User: The target is a putative bacterial 3-oxoacyl-[acyl-carrier-protein] reductase.

Target sequence: MTVNAILPGPTFTDGLKEMLADAAAQSGRSAREQADEFVKTSRPSSIIQRAADVEEVANLAVYLASPLSSATTGAALRVDGGVVDTLTM

Starting minibinder: HLLSSSASEKKAIKALEKIVKILKKQIKLVKKEAKKGKKHVTVKVILGYNPDKGDIQVVIIFPDAPPDTVLEILETILKKLKREVDELKKKLQ

Predicted complex (target, then binder):
Amino acid sequence: MTVNAILPGPTFTDGLKEMLADAAAQSGRSAREQADEFVKTSRPSSIIQRAADVEEVANLAVYLASPLSSATTGAALRVDGGVVDTLTM
Amino acid sequence: HLLSSSASEKKAIKALEKIVKILKKQIKLVKKEAKKGKKHVTVKVILGYNPDKGDIQVVIIFPDAPPDTVLEILETILKKLKREVDELKKKLQ
């Protein structure tokens, strides 16, 4: 039996892509590039310096729901690309 | 490849199908919260069985997130879990 928590951070969703579509068209940059620039400017502690993909968050959830994570329990696992810069929760 | 044996694969299929049902119910609850018109929600989503029965539980915490972000993440998890179930069923054939 395992019990864990997941803590997502900035995530590139279809909703964010749609929100950024006008800025992307005006700047000549993609919605992904606009989202990643937001991370670089507003979340500068990010290690990966980009928004995570929705699939990257989902992969952790699927792993934790599986028997492959049998030694992972009682954890609060960030999947925020390193935005939170402390080693403790 | 969530399991290492065929007997374990049958148990995983049953567990994942139960998690899929729970996740569908959680998505409905988040959709109700989103219809309340809030730009940001704080929600806790529980995937898995009752911990008192020694089951697997994953808690996803959205402390301040747009509802569409929450829903897209949950719906992607649902899609991946269904894919895992389908893949495991193919291996048992």

Advisor: Every structure and effect here is predicted, and none rests on a binding measurement.

User: The first step changes binder Phe62 to Trp, Glu72 to Gln and Lys80 to Val. Phe62, on strand 2, touches target Pro8. On helix 2, Glu72 meets target Thr13 and Asp14, hydrogen bonding to the latter's backbone, while Lys80 lies against target Ala58 and Val62 and hydrogen bonds to Asn59. What happens?

Advisor: This is predicted to destabilize the complex greatly, so the starting design remains the reference for comparison. No reliable pose emerges. Valine cannot make lysine's side-chain hydrogen bond, but any of the replacements could be responsible.

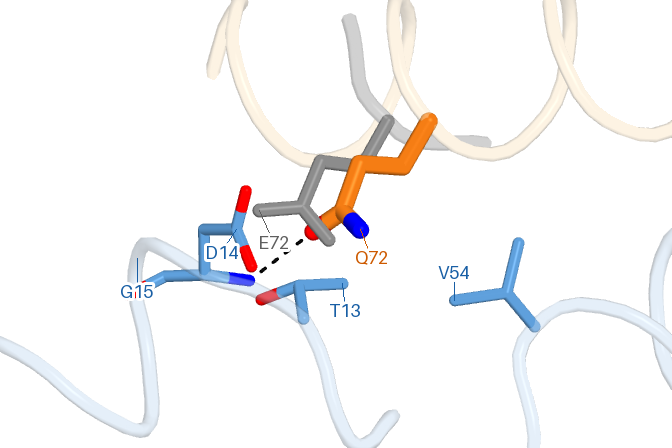
Binder Glu72 to Gln, with the old side chain gray, the new one orange, and target Thr13, Asp14, Gly15 and Val54 blue. The close-ups each come from a single predicted structure, whose polar contacts are dashed; a bond that most other predictions lack is treated as absent in the text.

User: What about Leu2 to His with Glu72 to Tyr? Binder Leu2, in a loop, touches target Ser66 and Leu68, and Glu72 sits near the like charge of target Asp14.

Advisor: The predicted effect is negative, and the binder's placement is uncertain. Any relief of charge repulsion apparently fails to repay the loss of the original side chains.

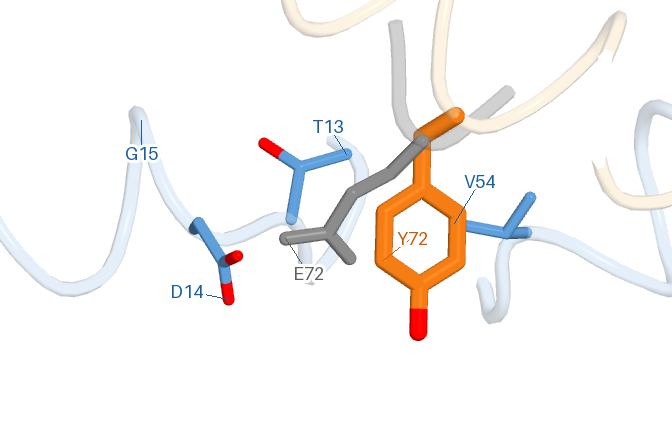
Binder Glu72 to Tyr beside target Thr13 and Asp14.

User: And Leu2 to Phe with Ile60 to Asp? Leu2 meets target Ser66 and Leu68, while Ile60, on strand 2, rests against target Ile6 and Pro8.

Advisor: That is a much poorer predicted binder, with no dependable pose. Burying a charge against nonpolar residues is a plausible cost, though Phe2 may contribute.

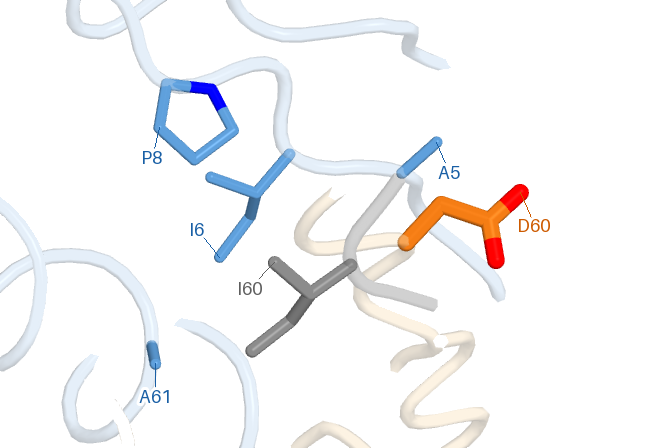
Binder Ile60 to Asp, overlaid on the reference pose, near target Ile6 and Pro8.

User: Suppose we change Gln57 to Arg, Thr69 to Val and Glu72 to His? Gln57, on strand 2, pairs its backbone with target Thr2 and Asn4 and touches Val3. Both helix residues contact target Thr13.

Advisor: The predicted effect is strongly negative. No trustworthy arrangement is available to explain it, although losing the hydroxyl and carboxylate beside a polar target loop may matter.

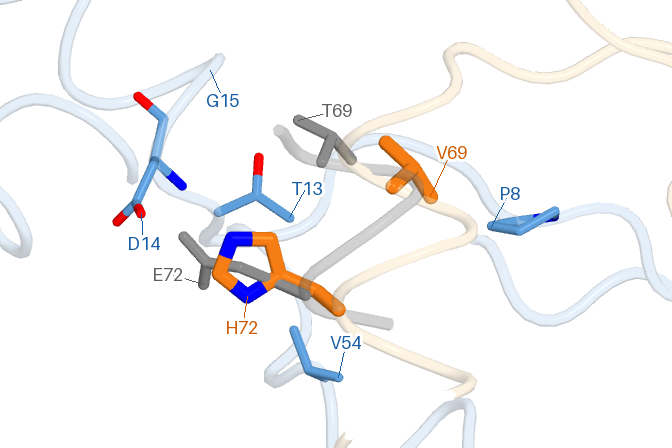
Binder Glu72 to His and Thr69 to Val near target Thr13 and Asp14.

User: How does Glu72 to Tyr fare with Thr76 to Ile? Glu72 bonds to the backbone of target Asp14, and Thr76, a helical turn along, touches target Val54, Glu55 and Ala58.

Advisor: It is predicted to destabilize the complex, and the new contacts cannot be assigned. Tyrosine may be a poor substitute at that backbone, but it has not been tried alone.

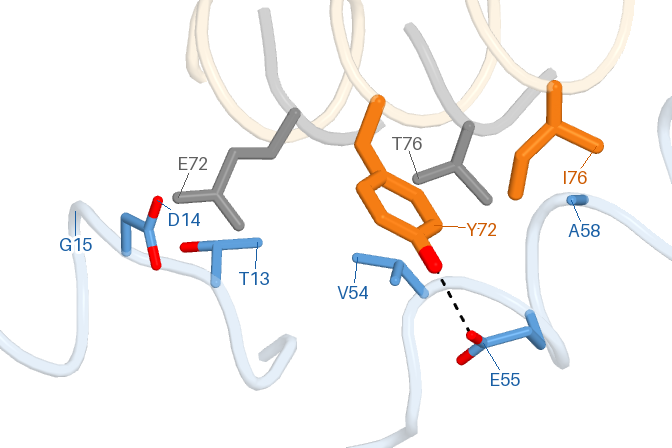
Binder Glu72 to Tyr and Thr76 to Ile near target Asp14, Val54 and Glu55.

User: What of Gln57 to Ile and Val59 to Ile? Their backbones pair with target Thr2, Asn4 and Ile6, and they touch target Val3 and Ala5, respectively.

Advisor: This is a better predicted binder and becomes the reference. The contacts are unchanged, so they do not explain the gain. Isoleucine favors strands and offers more nonpolar surface, which may suit pairing with this target strand.

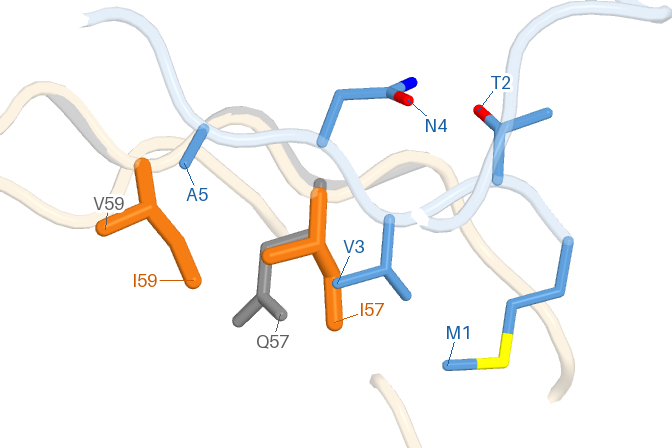
Binder Gln57 to Ile and Val59 to Ile along target Met1 through Ala5.

User: Next come Asp55 to Leu, Ile56 to Gln and Phe62 to Gln. In a binder loop, Asp55 grazes target Met1 and Thr2, and Ile56 touches target Ala65. Phe62 meets target Pro8.

Advisor: These are predicted to destabilize the complex severely, leaving no clear pose. Making two nonpolar contacts polar could be the cause.

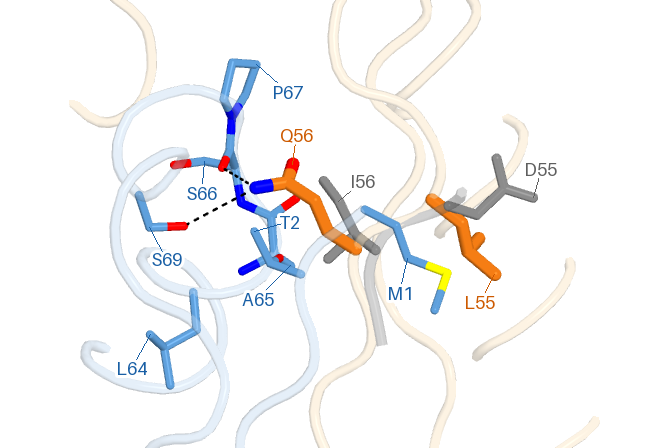
Binder Ile56 to Gln and Asp55 to Leu near target Met1, Thr2 and Ala65.

User: What about Phe62 to Ala with Ile73 to Leu? Phe62 covers target Pro8, and Ile73, on helix 2, touches target Thr11 and Val57.

Advisor: The result is a far poorer predicted binder whose position is unresolved. Removing the ring and altering the branching may both loosen the fit.

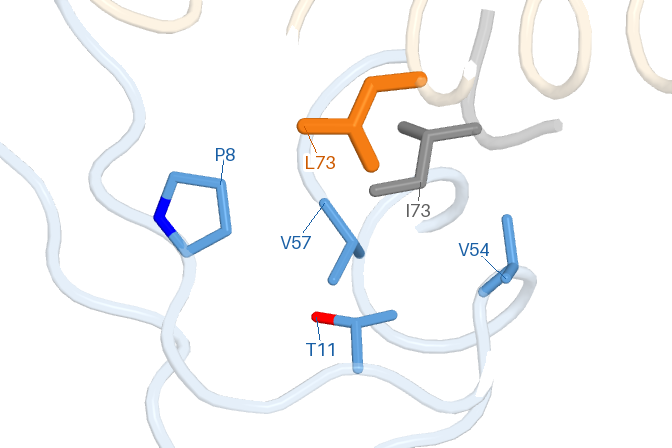
Binder Ile73 to Leu near target Thr11 and Val57.

User: And Ile61 to Glu with Leu81 to Phe? Ile61, on strand 2, pairs with the backbone of target Ile6 and touches Leu7. Leu81, on helix 2, meets target Val62.

Advisor: The predicted effect is negative. Glu61 keeps the same contacts, Phe81 adds target Ala65, and binder Ile73 reaches target Val54. These contacts do not account for the decline.

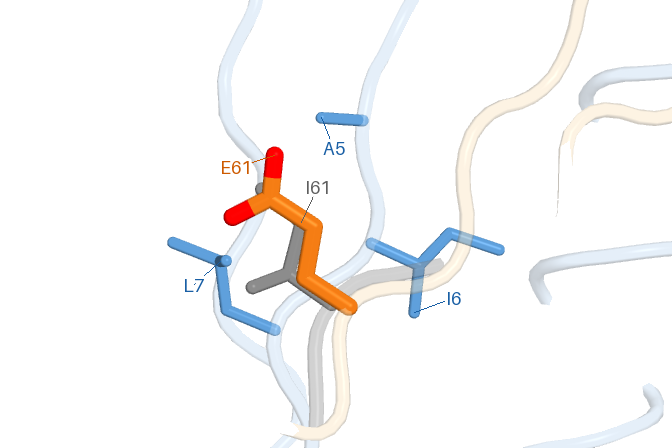
Binder Ile61 to Glu beside target Ala5, Ile6 and Leu7.

User: What follows from Leu2 to Val and Glu72 to Leu? Leu2 touches target Ser66 and Leu68, and in this reference Glu72 meets target Thr13, Asp14 and Val54.

Advisor: The pair is predicted to destabilize the complex greatly, with no convincing placement. Leucine's side chain cannot hydrogen bond to the target backbone, which may be part of the cost.

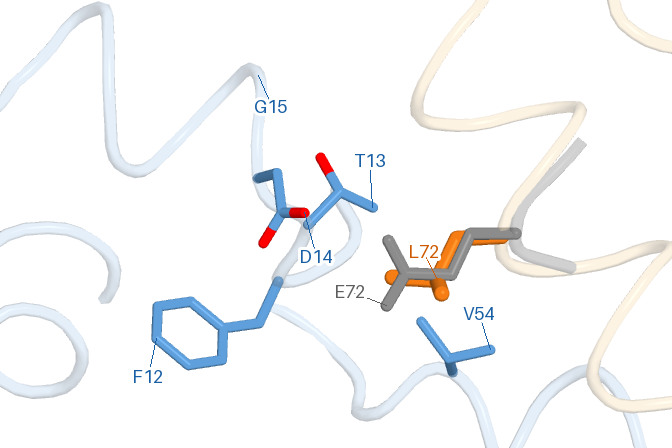
Binder Glu72 to Leu near target Thr13, Asp14 and Val54.

User: How about Ile19 to Ala with Glu72 to Met? Ile19, on helix 1, just brushes target Ala65, while Glu72 bonds to target Asp14.

Advisor: It is a poorer predicted binder. Ala19 has no lasting target contact, and Met72 keeps the packing but loses the hydrogen bond. Binder Thr69 gains a bond to target Thr13, and Ile73 reaches target Val54. The lost bond may matter more than the relieved repulsion, though Ala19 could also weaken the fold.

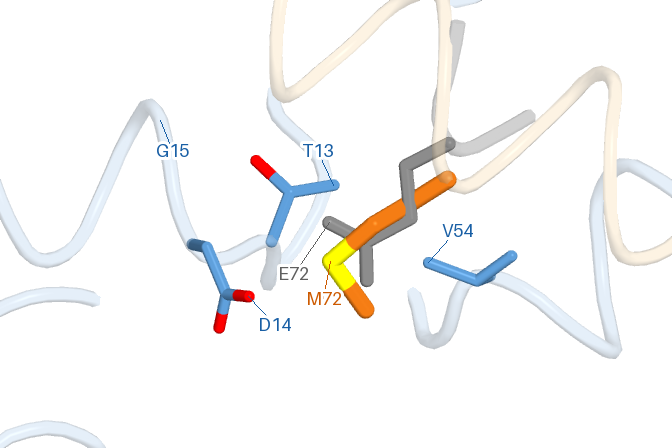
Binder Glu72 to Met beside target Thr13, Asp14 and Val54.

User: Consider Gly54 to Asn, Ile56 to Lys and Val58 to Arg. In the binder loop, Gly54 skims target Met1 and Ile56 meets target Ala65. Val58, on strand 2, sits against target Ile6, Leu64 and Ala65.

Advisor: The predicted effect is negative, and the binder shifts. Asn54 and Lys56 make no steady contact. Arg58 trades target Ile6 for Thr2 and bonds to the backbone of Ser66, while binder Ile59 now pairs with target Thr2. The nonpolar patch probably accommodates a long, charged side chain poorly.

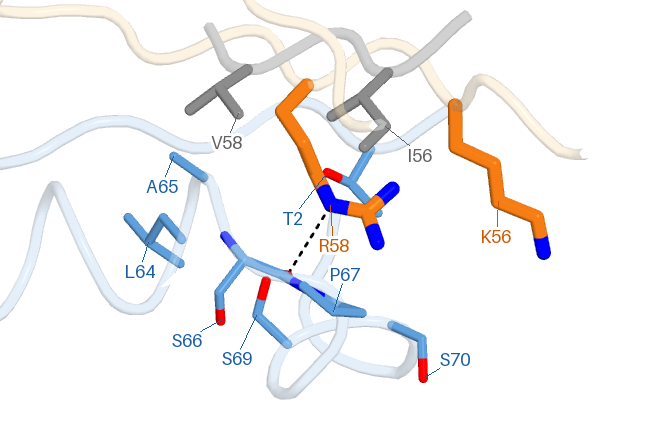
Binder Val58 to Arg and Ile56 to Lys near target Leu64, Ala65 and Ser66, with the old binder overlaid on the new pose.

User: What about Ile59 to Val, Ile60 to Phe and Ile73 to Val? On the target, the first touches Ala5, the second Ile6 and Pro8, and the third Thr11 and Val57.

Advisor: They are predicted to destabilize the complex. The strand slips, pairing Val59 with target Thr2 and Asn4 instead of Asn4 and Ile6. Phe60 meets target Ile6 and Ala61, and Val73 meets target Val57 and Ala58. The ring may be too bulky for the original alignment, though its effect is not isolated.

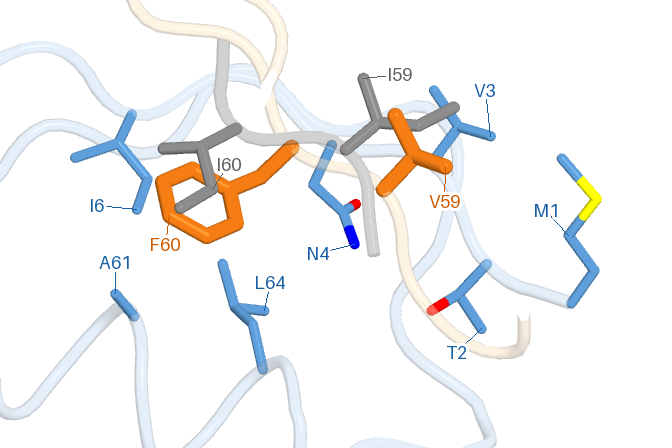
Binder Ile59 to Val and Ile60 to Phe near target Val3, Ile6 and Ala61, with the old binder overlaid on the new pose.

User: And Ile61 to Glu with Thr69 to Asp? Ile61 lies against target Leu7, and Thr69 against target Thr13.

Advisor: This is predicted to stabilize the complex, and both replacements enter the reference. Glu61 preserves the strand contacts, while Asp69 hydrogen bonds to target Thr13 and the backbone of Gly15. Binder Lys80 reaches target Glu55, although some packing on target Pro8, Asp14 and Val57 is lost. The new bonds plausibly help, but Glu61 may contribute too.

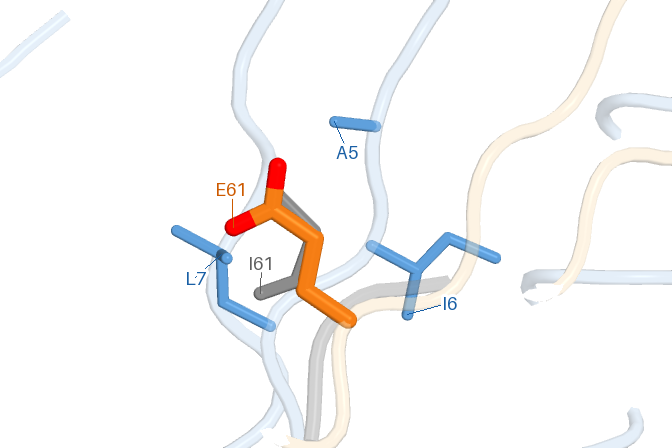
Binder Ile61 to Glu alongside target Ala5, Ile6 and Leu7.

User: What happens with Leu16 to Asn, Ile56 to Thr and Val58 to Ile? Leu16, on helix 1, grazes target Ala65, Ile56 rests on it, and Val58 meets target Ile6, Leu64 and Ala65.

Advisor: The predicted effect is positive, making this the reference. Asn16 still grazes target Ala65, and Thr56 lightly touches target Thr2, Leu64 and Ala65. Ile58 keeps valine's partners and may fill the space better, but no single replacement can take the credit.

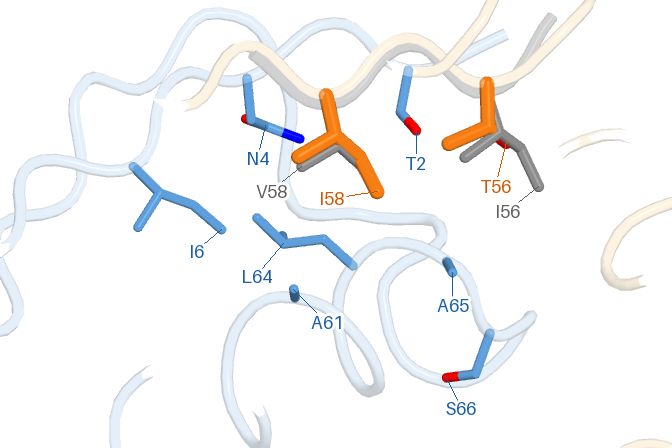
Binder Val58 to Ile and Ile56 to Thr near target Ile6, Leu64 and Ala65.

User: How about Asp55 to Lys with Leu81 to Phe? Asp55 brushes target Met1 and Thr2, and Leu81 touches target Val62.

Advisor: That is a poorer predicted binder. Lys55 meets target Met1 and pairs with the backbone of Thr2, while Phe81 adds target Ala61 and Ala65. Binder Ile73 and Lys80 gain contacts, but Thr76 loses target Ala58. Both steps containing Phe81 fall behind, suggesting that its bulk disturbs how the helix sits.

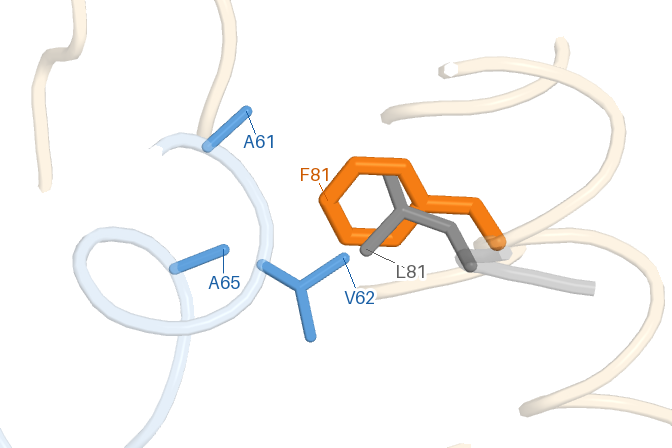
Binder Leu81 to Phe against target Ala61, Val62 and Ala65.

User: And Glu72 to Thr with Thr76 to Tyr? Glu72 bonds to target Asp14 and touches Thr13 and Val54, while Thr76 meets target Val54, Glu55 and Ala58.

Advisor: The predicted effect is strongly negative. Tyr76 keeps those partners and adds a hydrogen bond to target Glu55, but Thr72 loses target Asp14, and binder Asp68 comes near the like charge of target Glu18. The lost bond and added repulsion may outweigh the gain.

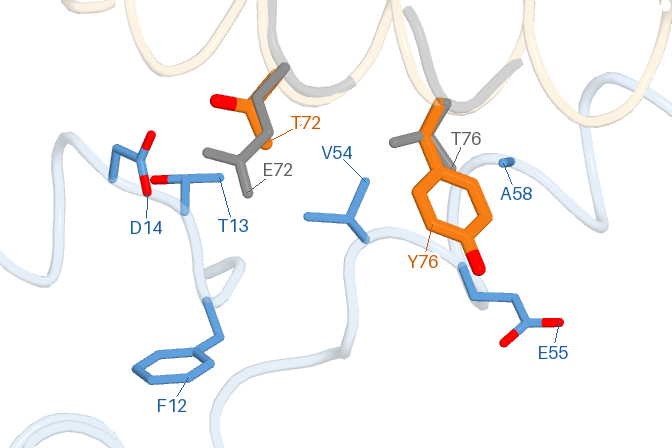
Binder Glu72 to Thr and Thr76 to Tyr near target Asp14, Val54 and Glu55.

User: Which design is best overall?

Advisor: The reference carrying Leu16 to Asn, Ile56 to Thr, Gln57 to Ile, Val58 to Ile, Val59 to Ile, Ile61 to Glu and Thr69 to Asp. It is a far better predicted binder than the start, with a confidently modelled interface.

Final sequence: HLLSSSASEKKAIKANEKIVKILKKQIKLVKKEAKKGKKHVTVKVILGYNPDKGDTIIIIEFPDAPPDDVLEILETILKKLKREVDELKKKLQ

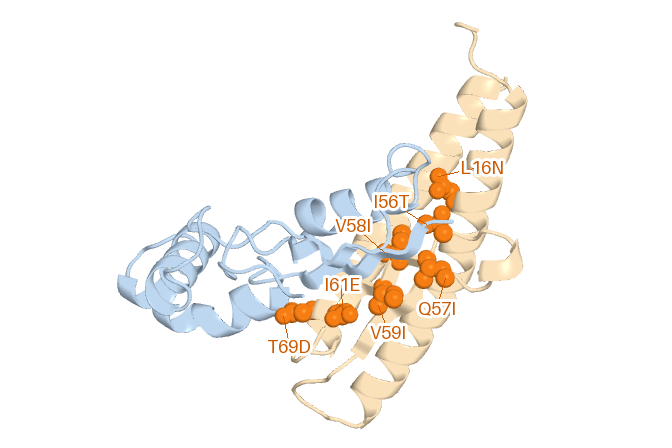
The final complex, with the target pale blue, the binder pale orange, and side chains that differ from the start as orange spheres.

User: What does this target want from a binder?

Advisor: The predictions favor a strand whose positions 57, 59 and 61 pair with the backbone of target Thr2, Asn4 and Ile6. Isoleucine suits binder positions 57 through 60, and glutamate is tolerated at 61.

On the binder helix, they favor Asp69 bonding to target Thr13 and Glu72 bonding to the backbone of target Asp14. Despite the neighboring like charge, every step replacing Glu72 falls behind, though always with other replacements present. Binder Thr76, Ile77 and Leu81 supply moderately sized side chains against the target helix, and Lys80 forms a salt bridge with target Glu55 and a hydrogen bond with Asn59.

Judging from combined replacements, the predictions disfavor charge at binder positions 58 and 60, aromatic rings at 60, 76 and 81, and replacing Leu2, Phe62 or Ile73. Extra contacts alone do not ensure a better predicted binder.